# An antibody Fv against a Lentisphaerota PIN domain nuclease

A glutamate in the middle of an acidic loop was the most distinctive residue of the site on this target, a PIN domain nuclease from Lentisphaerota. A helix ran into that loop, and a largely hydrophobic patch lay alongside. All structures and binding outcomes here came from computation, and none from experiment.

Target sequence: MIILDTDICIELLRGNKQIIKKRSETEEPIGISFITVGELYYGAAKSVKPEYNTMLVEKFLLTALIFGSSCDSMKRFGQMKAELEKEGLRLADADLLVASIVQSASGTLVTGNTKHFSRIKALPVVNWLR

Starting Fv: VH: EVQLVESGGGLVQPGGSLRLSCATSGYDDDTLSVHWVRQAPGKGLEWVASIRLSDGKTNYNQRFKGRFTISLDKSKRTAYLQMNSLRAEDTAVYYCASFSYSPFGYWGQGTLVTVSS VL: DIQMTQSPSSLSASVGDRVTITCRASQSNSSSSKHVVHWYQQKPGKAPKVLISYNDKLQSGVPSRFSGSGSGTDFTLTISSLQPEDFATYYCQHLWRGAWTFGQGTKVEIK

Modelled complex:
């Protein structure tokens, strides 16, 4: 299961040819977290054309599985946050929520920010922007 | 908007061959693949084959065991289904359909293939 | 290889009835149990029409009385209050690695 981070979704909506090609080669449905859904709606709401950009987001959301929270993903979130704190590392809760949802789905996170997420053990990460 | 029009159906004898065409006005940036789906009279939908627009990768329903071949001519905006060694059970309406990022794809009106002596 | 089994194969119902159609995938593939099912309506002599995509996403122009639900291997199409125009055959469909697999269909008839 491939789950796209917000930055990748934004590049799809902007028409980035490399990202569009990568998605066209993915034969299974893609996933996104509810965190990404919220971030996409936030970006549309604050944009110069909020009605138009909200419509683009809604059209995109029809083409993806949306992953919510579960007891399993939230247990993973707690464990992940505690482990990073023991190592003196901190990530935003939004990033930890995304990572824990991906991990719970046994998925691979697709993001342009692989160094950011590499701090999280046992999280498969790939970068479609390279 | 995408419009799909199938053609090339007709009456053919068992063991014969037929090539179906699916012409479209817009295999556009949103279209990922083109599919053939058939429906025998009074029966359900049966997927036949697909071709991916980006690289021409094909997928087949194993039930047809190499008797059918899908292809794409991007310059003519036309997908084809070559059907060989036709049997009576291949009698059906054959639909072409597009699959896209946006919900789902346009369907043609279908073309009837009748395999009968 | 995934088989999609619909039930029932046919049903008779009255206008205003709640109708439920189920679809089951034969097994989980790969690392995740998450299957994606689309629902189609087909009227006699017409091409199929998508009603619901990605398990539960209502398509533009489809009445809100249609809804989809389910996860894992079990999926449901519900018509909350059957209307005369809803007499048709309904198909579930799974997409996996570029292949489509249809259920055998459910014919909805008026009493």
């Amino acid at each position: 299961m491939i789950i796209l981070d917000t930055d990748i979704c934004i590049e799809l909506l902007r028409g980035n040819k490399q990202i569009i090609k990568k998605r066209s080669e993915t034969e299974e449905p893609i996933g996104i977290s509810f965190i990404t859904v919220g971030e996409l709606y936030y970006g549309a709401a604050k944009s110069v054309k909020p009605e138009y950009n909200t419509m683009l987001v809604e059209k995109f959301l029809l083409t993806a599985l949306i992953f919510g929270s579960s007891c399993d993903s939230m247990k993973r979130f707690g464990q992940m946050k505690a482990e990073l704190e023991k190592e003196g590392l901190r990530l935003a809760d939004a990033d930890l929520l995304v990572a824990s949802i991906v991990q719970s789905a046994s998925g691979t996170l697709v993001t342009g920010n692989t160094k950011h997420f590499s701090r999280i053990k046992a999280l498969p990460v790939v970068n479609w922007l390279r | 908007e995408v419009q799909l029009v199938e053609s090339g159906g007709g009456l053919v004898q068992p063991g014969g061959s037929l090539r179906l065409s699916c012409a479209t006005s817009g295999y556009d940036d949103d279209t990922l693949s083109v599919h053939w789906v058939r429906q025998a009279p009074g029966k359900g939908l049966e997927w036949v084959a697909s071709i991916r627009l980006s690289d021409g990768k094909t997928n087949y329903n194993q039930r047809f065991k190499g008797r059918f071949t899908i292809s794409l001519d991007k310059s003519k905006r036309t997908a084809y289904l070559q059907m060989n060694s036709l049997r009576a059970e291949d009698t059906a309406v054959y639909y072409c359909a597009s699959f896209s990022y946006s919900p789902f794809g346009y369907w043609g009106q279908g073309t009837l293939v009748t395999v009968s002596s | 290889d995934i088989q999609m089994t619909q039930s029932p194969s046919s049903l008779s119902a009255s206008v205003g009835d709640r109708v439920t159609i189920t679809c089951r995938a034969s097994q989980s593939n790969s690392s995740s149990s998450k299957h994606v099912v689309h629902w189609y309506q087909q009227k006699p002599g017409k091409a199929p029409k998508v009603l619901i995509s990605y398990n539960d996403k209502l398509q533009s122009g489809v009445p809100s009385r249609f809804s989809g639900s389910g996860s894992g291997t079990d999926f449901t199409l519900t018509i909350s209050s059957l209307q005369p125009e809803d007499f048709a055959t309904y198909y579930c469909q799974h997409l996996w690695r570029g292949a489509w697999t249809f259920g055998q269909g459910t014919k909805v008839e008026i009493k």

Numbering is sequential along each chain, with binder residues marked VH or VL. In the starting model the glutamate, target E27, formed salt bridges with VH R52 and VH K57. VH Y101 and VH L32 lay against the helix around target R23 and S24, while VL V36, Y54 and K57 covered the patch formed by target P29 and L62 to L65. Each variant was built on the current lead, initially this Fv, and compared with it.

## CDR-H2 and the acidic loop

The paired swaps VH R52N and VL L95R may render the Fv less potent at binding the target than the current lead. VH R52 had packed on target E25 and hydrogen-bonded to its backbone, besides pairing with E27. VL L95, in CDR-L3, had only grazed target E27. The variant could not be placed with confidence, so neither the cause nor the swap responsible could be identified.

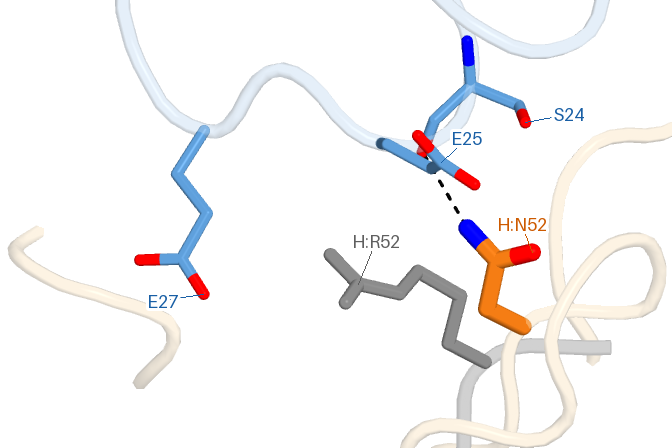
VH R52N near target S24, E25 and E27, with the old side chain in gray, the new one in orange and target residues in blue. Here and below, any dashes link polar atoms that lie close in one sampled model; only those that persist from model to model count as bonds in the text.

Predicted affinity after VH S54N/N59H stood level with that of the current lead. Both CDR-H2 positions went from glancing contact to hydrogen bonding, VH N54 with target S24 and VH H59 with target E27. Elsewhere, VH Y101 lost its bond to the target I20 backbone and VL Y54 came off target L65. The gains and losses may have cancelled.

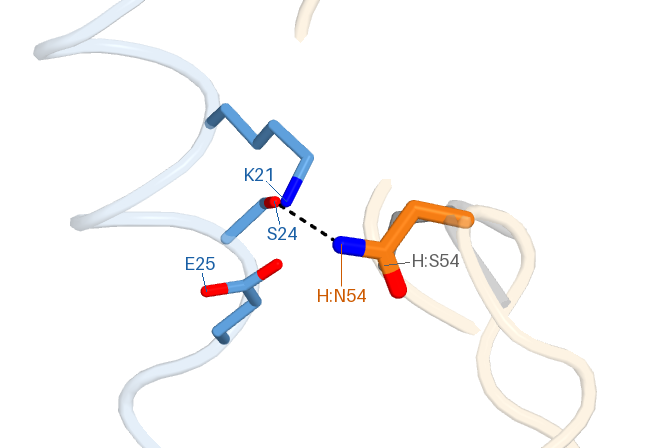
VH S54N beside target K21, S24 and E25.

With VH D55N, modelled affinity matched that of the current lead. Removing a negative charge might help against an acidic loop, but neither side chain made steady contact with the target. The bond from VH Y101 to the target I20 backbone lapsed again, at no apparent cost.

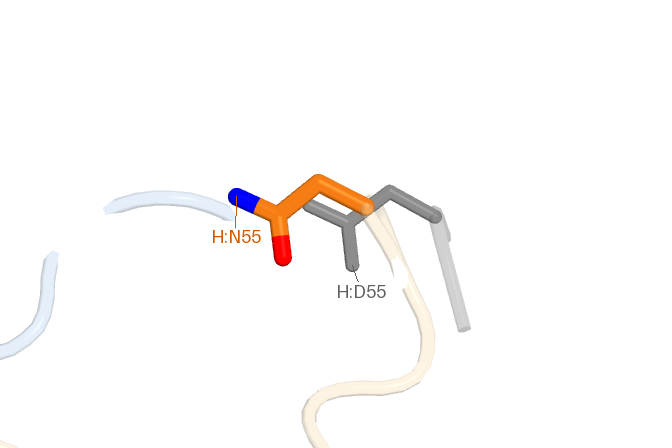
VH D55N, with no target residue near enough to be drawn.

## The helix face and the rim of the site

VH Y101W with VL K34Q gave a likely better binder than the current lead, by prediction. At the tip of CDR-H3, tyrosine had hydrogen-bonded to the backbone of target I20 and S24 and packed on R23. Tryptophan gave up those bonds, kept R23 and reached target T63. In CDR-L1, VL K34 had rested on target F67, whereas glutamine lay against target M1 and L65.

The broader indole ring plausibly suited a surface spanning the helix and the hydrophobic patch, although neither swap was tested alone. Both were carried into the new lead.

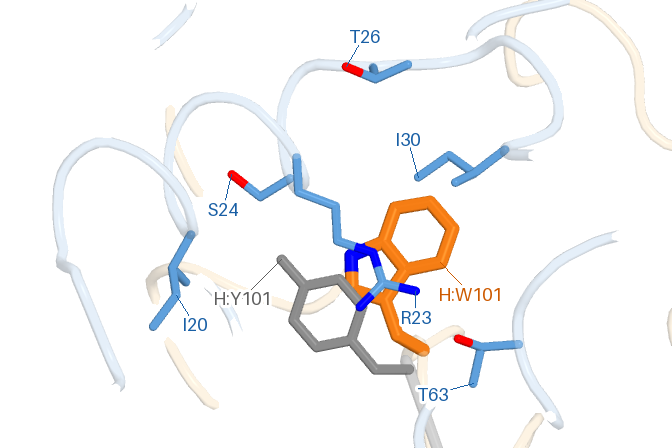
VH Y101W among target I20, R23, S24, T26, I30 and T63.

By the model's reckoning, the VH D55E variant was as good a binder as the current lead. In this lead VH D55 sat close to the like charge of target E25, and so did the glutamate. Lengthening the side chain left that relationship unchanged.

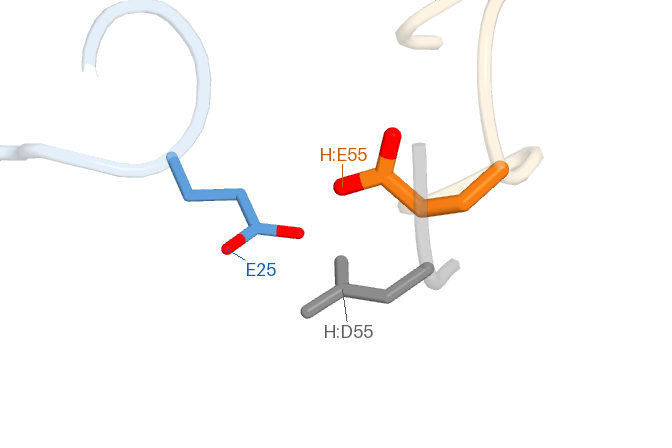
VH D55E next to target E25.

For VH D30Q with VL N55W, the computed verdict was strongly detrimental. VH D30, in CDR-H1, had no steady target contact, and VL N55, in CDR-L2, had only brushed target L65. No reliable pose emerged. Tryptophan may have been too bulky beside L65, but the pairing left that unproven.

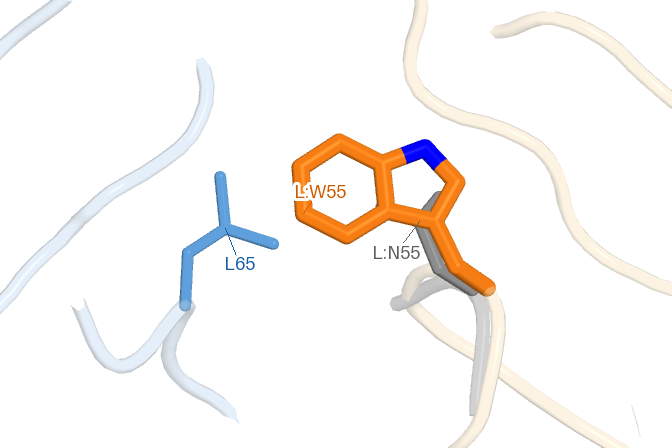
VL N55W beside target L65.

VH D30N with VL Q34V may leave the Fv as potent at binding as the current lead. VH position 30 stayed clear of the target. The shorter valine at VL 34 kept target M1 and let go of L65. This tolerance suggested that the lead did not depend on glutamine there, and that VH 30 could do without its charge.

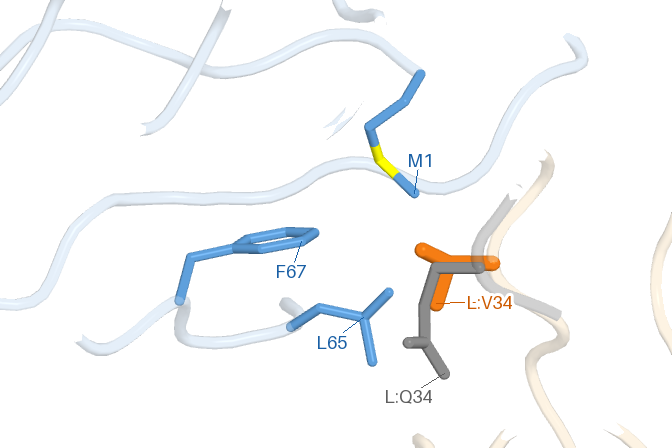
VL Q34V near target M1, L65 and F67.

Predicted affinity after VH S54A and VL K57F stood far below that of the current lead. VH S54 had lightly touched target K21, S24 and E25, and VL K57 had packed on target L62. Phenylalanine might seem a natural partner for leucine, yet the complex no longer settled into a credible arrangement. Either the rigid ring or the loss of the serine hydroxyl could have been responsible.

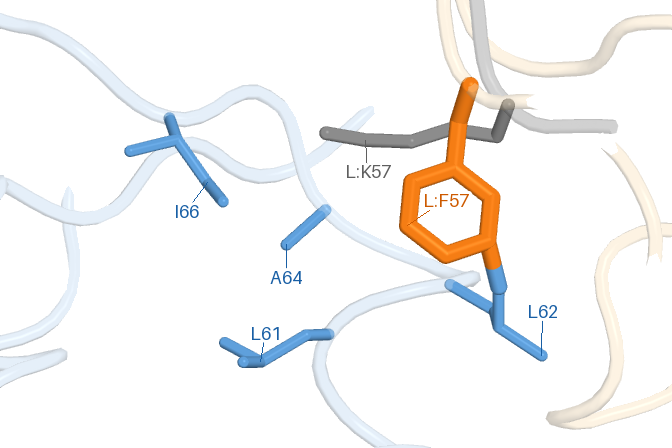
VL K57F near target L61, L62, A64 and I66.

## The acidic loop and the neighbouring hydrophobic patch

With VH R52L, modelled affinity decreased relative to the current lead. Arginine had supplied packing and a backbone hydrogen bond at target E25, plus the salt bridge to E27. A leucine side chain can offer only packing, and the resulting pose was uncertain. A purely hydrophobic group probably fitted poorly against so polar a loop.

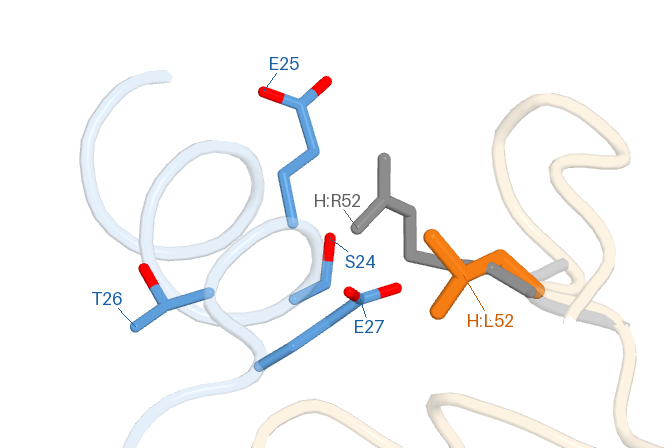
VH R52L overlaid on the lead's pose, with target S24, E25, T26 and E27.

VH R52N on its own was predicted to be on par with the current lead. Asparagine gave up the arginine's contacts with target E25 and E27 but hydrogen-bonded to the target S24 backbone, while VL K57 gained packing on target L61. Set against leucine, this implied that a well-placed polar group mattered more at VH 52 than positive charge. It also cast suspicion on VL L95R in the first variant, though that had been built on a different lead.

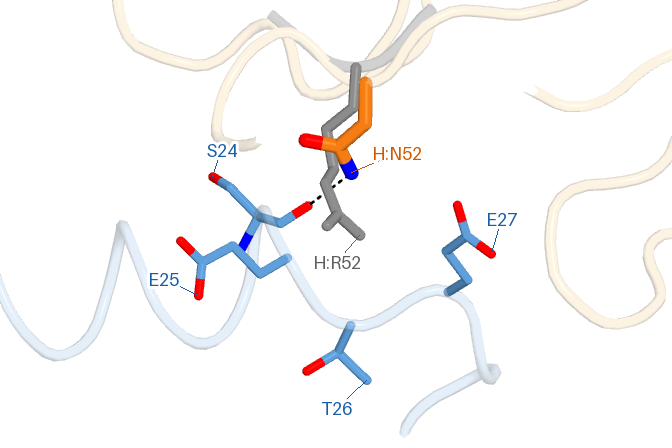
VH R52N alongside target S24, E25, T26 and E27.

The model judged the VL V36Y/G98S variant a much weaker binder than the current lead. VL V36 had packed on target P29 and L65, and VL G98, in CDR-L3, had made a backbone-to-backbone hydrogen bond with target E27. The variant's placement was unreliable. Both swaps added bulk at close contacts, and glycine can adopt backbone angles that serine resists, so either might have disturbed the fit.

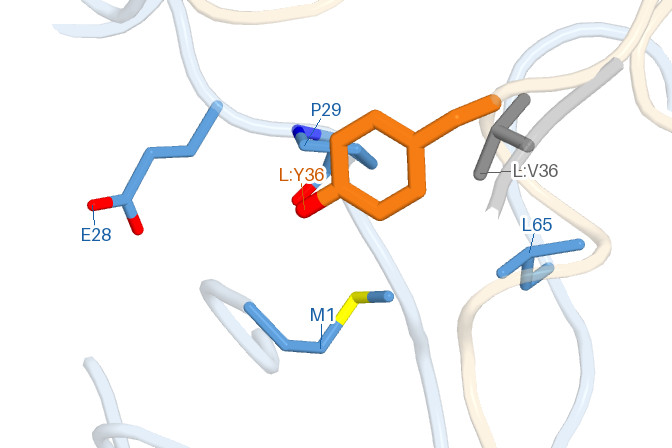
VL V36Y superimposed on the lead's pose, with target M1, E28, P29 and L65.

VH N59T with VL K57V was computed to be strongly detrimental. In the lead, VH N59 hydrogen-bonded to target E27 and VL K57 lay on target L62. Both replacements were short and beta-branched and may have fallen short of those partners, but there was no trustworthy pose in which to check.

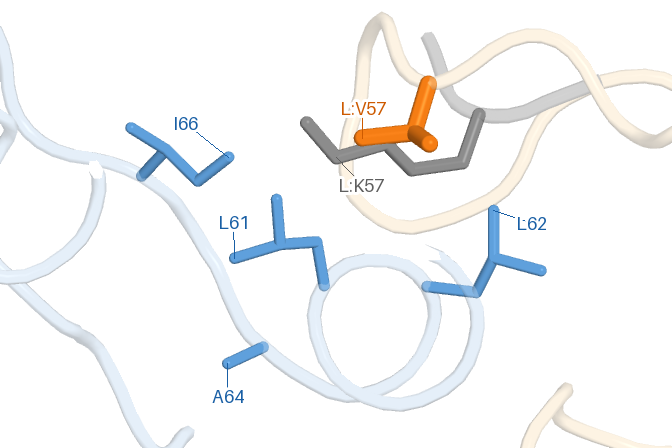
VL K57V near target L61, L62, A64 and I66.

VH R52Y/W101E may make the Fv a less potent binder than the current lead. The first swap put a bulky ring where arginine had engaged target E25 and E27. The second replaced the indole on target R23 and T63 with an acid. Glutamate could in principle pair with R23, but it offers little packing surface and adds negative charge near an acidic loop. The model found no convincing pose, and the two effects could not be separated.

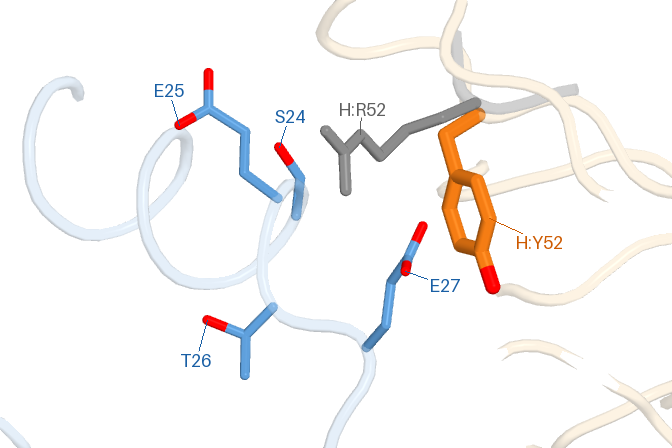
VH R52Y laid onto the lead's pose, with target S24, E25, T26 and E27.

Expected affinity after VH S102T and VL K57N stood below that of the current lead. VH S102 had grazed target K59 and T63, and threonine still only grazed T63. VL N57 traded lysine's packing on target L62 for hydrogen bonds to the backbone of target L61 and A64. VH W101 gained target F60, and VL S53 and Y54 engaged target L62, while VH R52 lost its bond to the target E25 backbone.

These contacts did not readily explain the decline. Every replacement of VL K57 had now accompanied a predicted loss, hinting that its long, flexible chain suited L62, though each had come with a second swap.

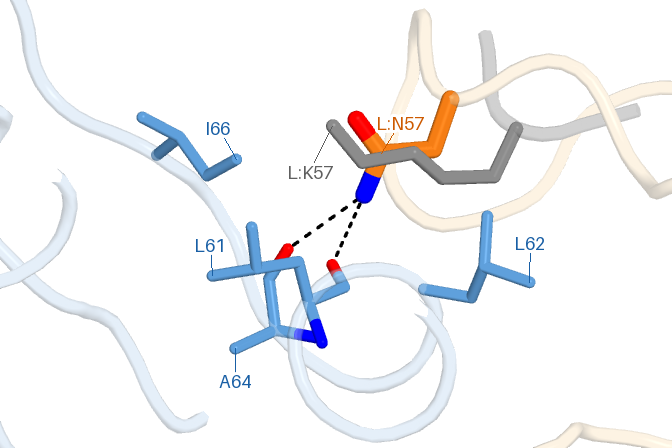
VL K57N beside target L61, L62, A64 and I66.

## CDR-L3 and the heavy-chain loops

With VL L95Y, predicted affinity increased greatly over the current lead. Leucine had only skimmed target P29, whereas tyrosine packed on target E27 and E28, and the pose shifted. VH T31 came onto target K21, VH H35 hydrogen-bonded to target E27, and VH S54 did the same with target E25. VH R52 and K57 lost their salt bridges to E27, and VL Y54 lost its bond to the target T63 backbone.

As the only swap, the tyrosine could take the credit. Its ring probably gave the glutamates' methylene groups a broad surface to lie on, with a polar tip compatible with their surroundings. The variant became the lead.

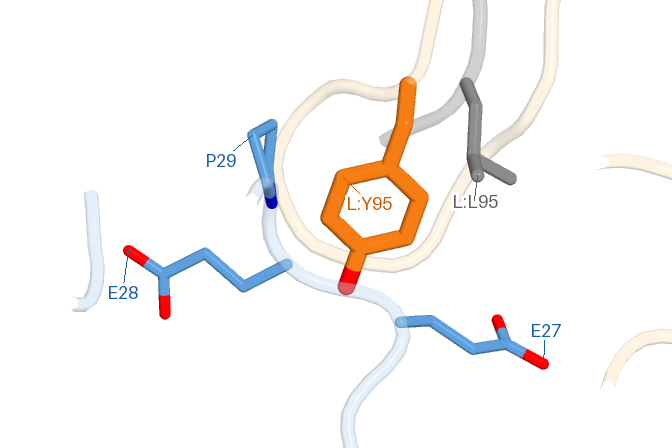
VL L95Y against target E27, E28 and P29.

VH S54T with VL W100Y was likely on par with the current lead in modelled binding. Threonine packed on target E25 where serine had hydrogen-bonded. In CDR-L3, tyrosine kept the tryptophan's hydrogen bond to target E27 but not its packing. The E27 salt bridges from VH R52 and K57 returned, and VH L32 regained target S24. In exchange, VH T31, H35 and F99 lost contacts with target K21, E27 and T26, respectively. The loop appeared to accept either arrangement.

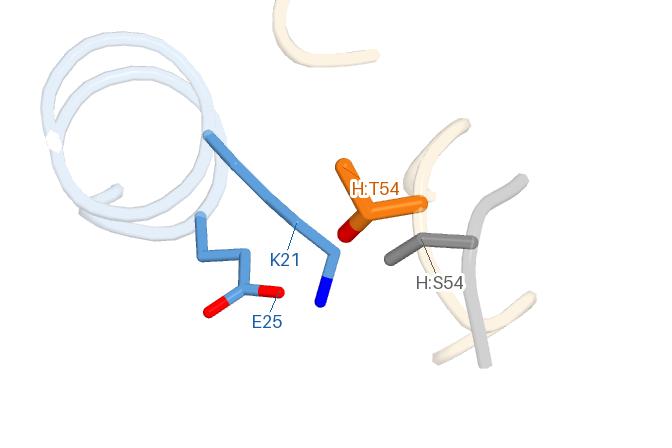
VH S54T near target K21 and E25.

By the model's reckoning, VH L32G/S102I was a stronger binder than the current lead. Neither original side chain had held a steady contact in that lead. Glycine at VH 32 just touched target S24 and E25, and isoleucine at VH 102 packed on target T63. VH W101 gained target F60, VL N55 packed on target L65, and VL Y54 recovered its bond to the target T63 backbone. VL Y54 also left target P29 and the I30 backbone, and VL S53 released the target L62 backbone.

Removing the leucine may have let the helix approach, while isoleucine extended the hydrophobic surface beside the indole. Their contributions were not separated, and both swaps were kept.

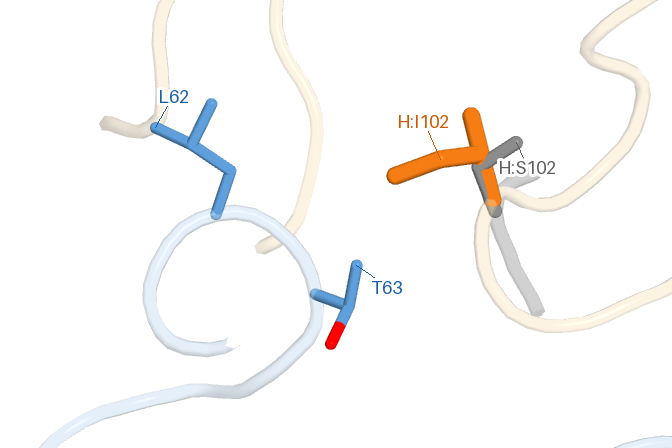
VH S102I beside target L62 and T63.

## The complete interface

The best design overall carried VH L32G/Y101W/S102I and VL K34Q/L95Y. It was predicted to bind far better than the starting Fv, with a confidently modelled interface.

Final Fv: VH: EVQLVESGGGLVQPGGSLRLSCATSGYDDDTGSVHWVRQAPGKGLEWVASIRLSDGKTNYNQRFKGRFTISLDKSKRTAYLQMNSLRAEDTAVYYCASFSWIPFGYWGQGTLVTVSS VL: DIQMTQSPSSLSASVGDRVTITCRASQSNSSSSQHVVHWYQQKPGKAPKVLISYNDKLQSGVPSRFSGSGSGTDFTLTISSLQPEDFATYYCQHYWRGAWTFGQGTKVEIK

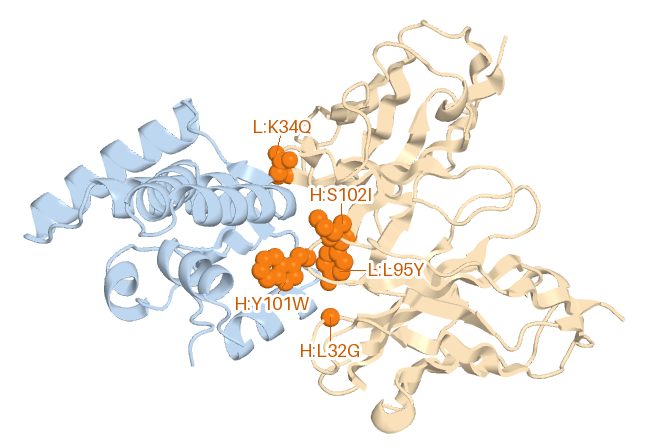
The whole final complex, with the target in pale blue, the Fv in pale orange and side chains that differ from the start as orange spheres.

At the acidic loop, the predictions favored aromatic packing backed by hydrogen bonds. VL Y95, the best-supported single gain, lay on target E27 and E28. VH F99 covered target T26 and E27, and VL W100 both packed on and hydrogen-bonded to E27. Target E25 took a salt bridge from VH R52 and a hydrogen bond from VH S54. Arginine or asparagine served at VH 52, and salt bridges to E27 appeared dispensable.

Between the helix and the patch, they favored a large aromatic at VH 101, where tryptophan finally contacted target L12, I20, R23, S24, F60 and T63. It was accompanied by hydrophobic VH I102 and minimal VH G32. On the patch they favored retaining VL V36 on target P29, VL Y54 on T63 and A64, VL N55 on L65, and the long VL K57 on L62 and I66.

The clearest swap to avoid was leucine at VH 52. On evidence from paired swaps only, the predictions also argued against arginine at VL 95, an acid at VH 101, tyrosine at VH 52, added bulk at VL 36, 55 or 98, and replacing VL K57.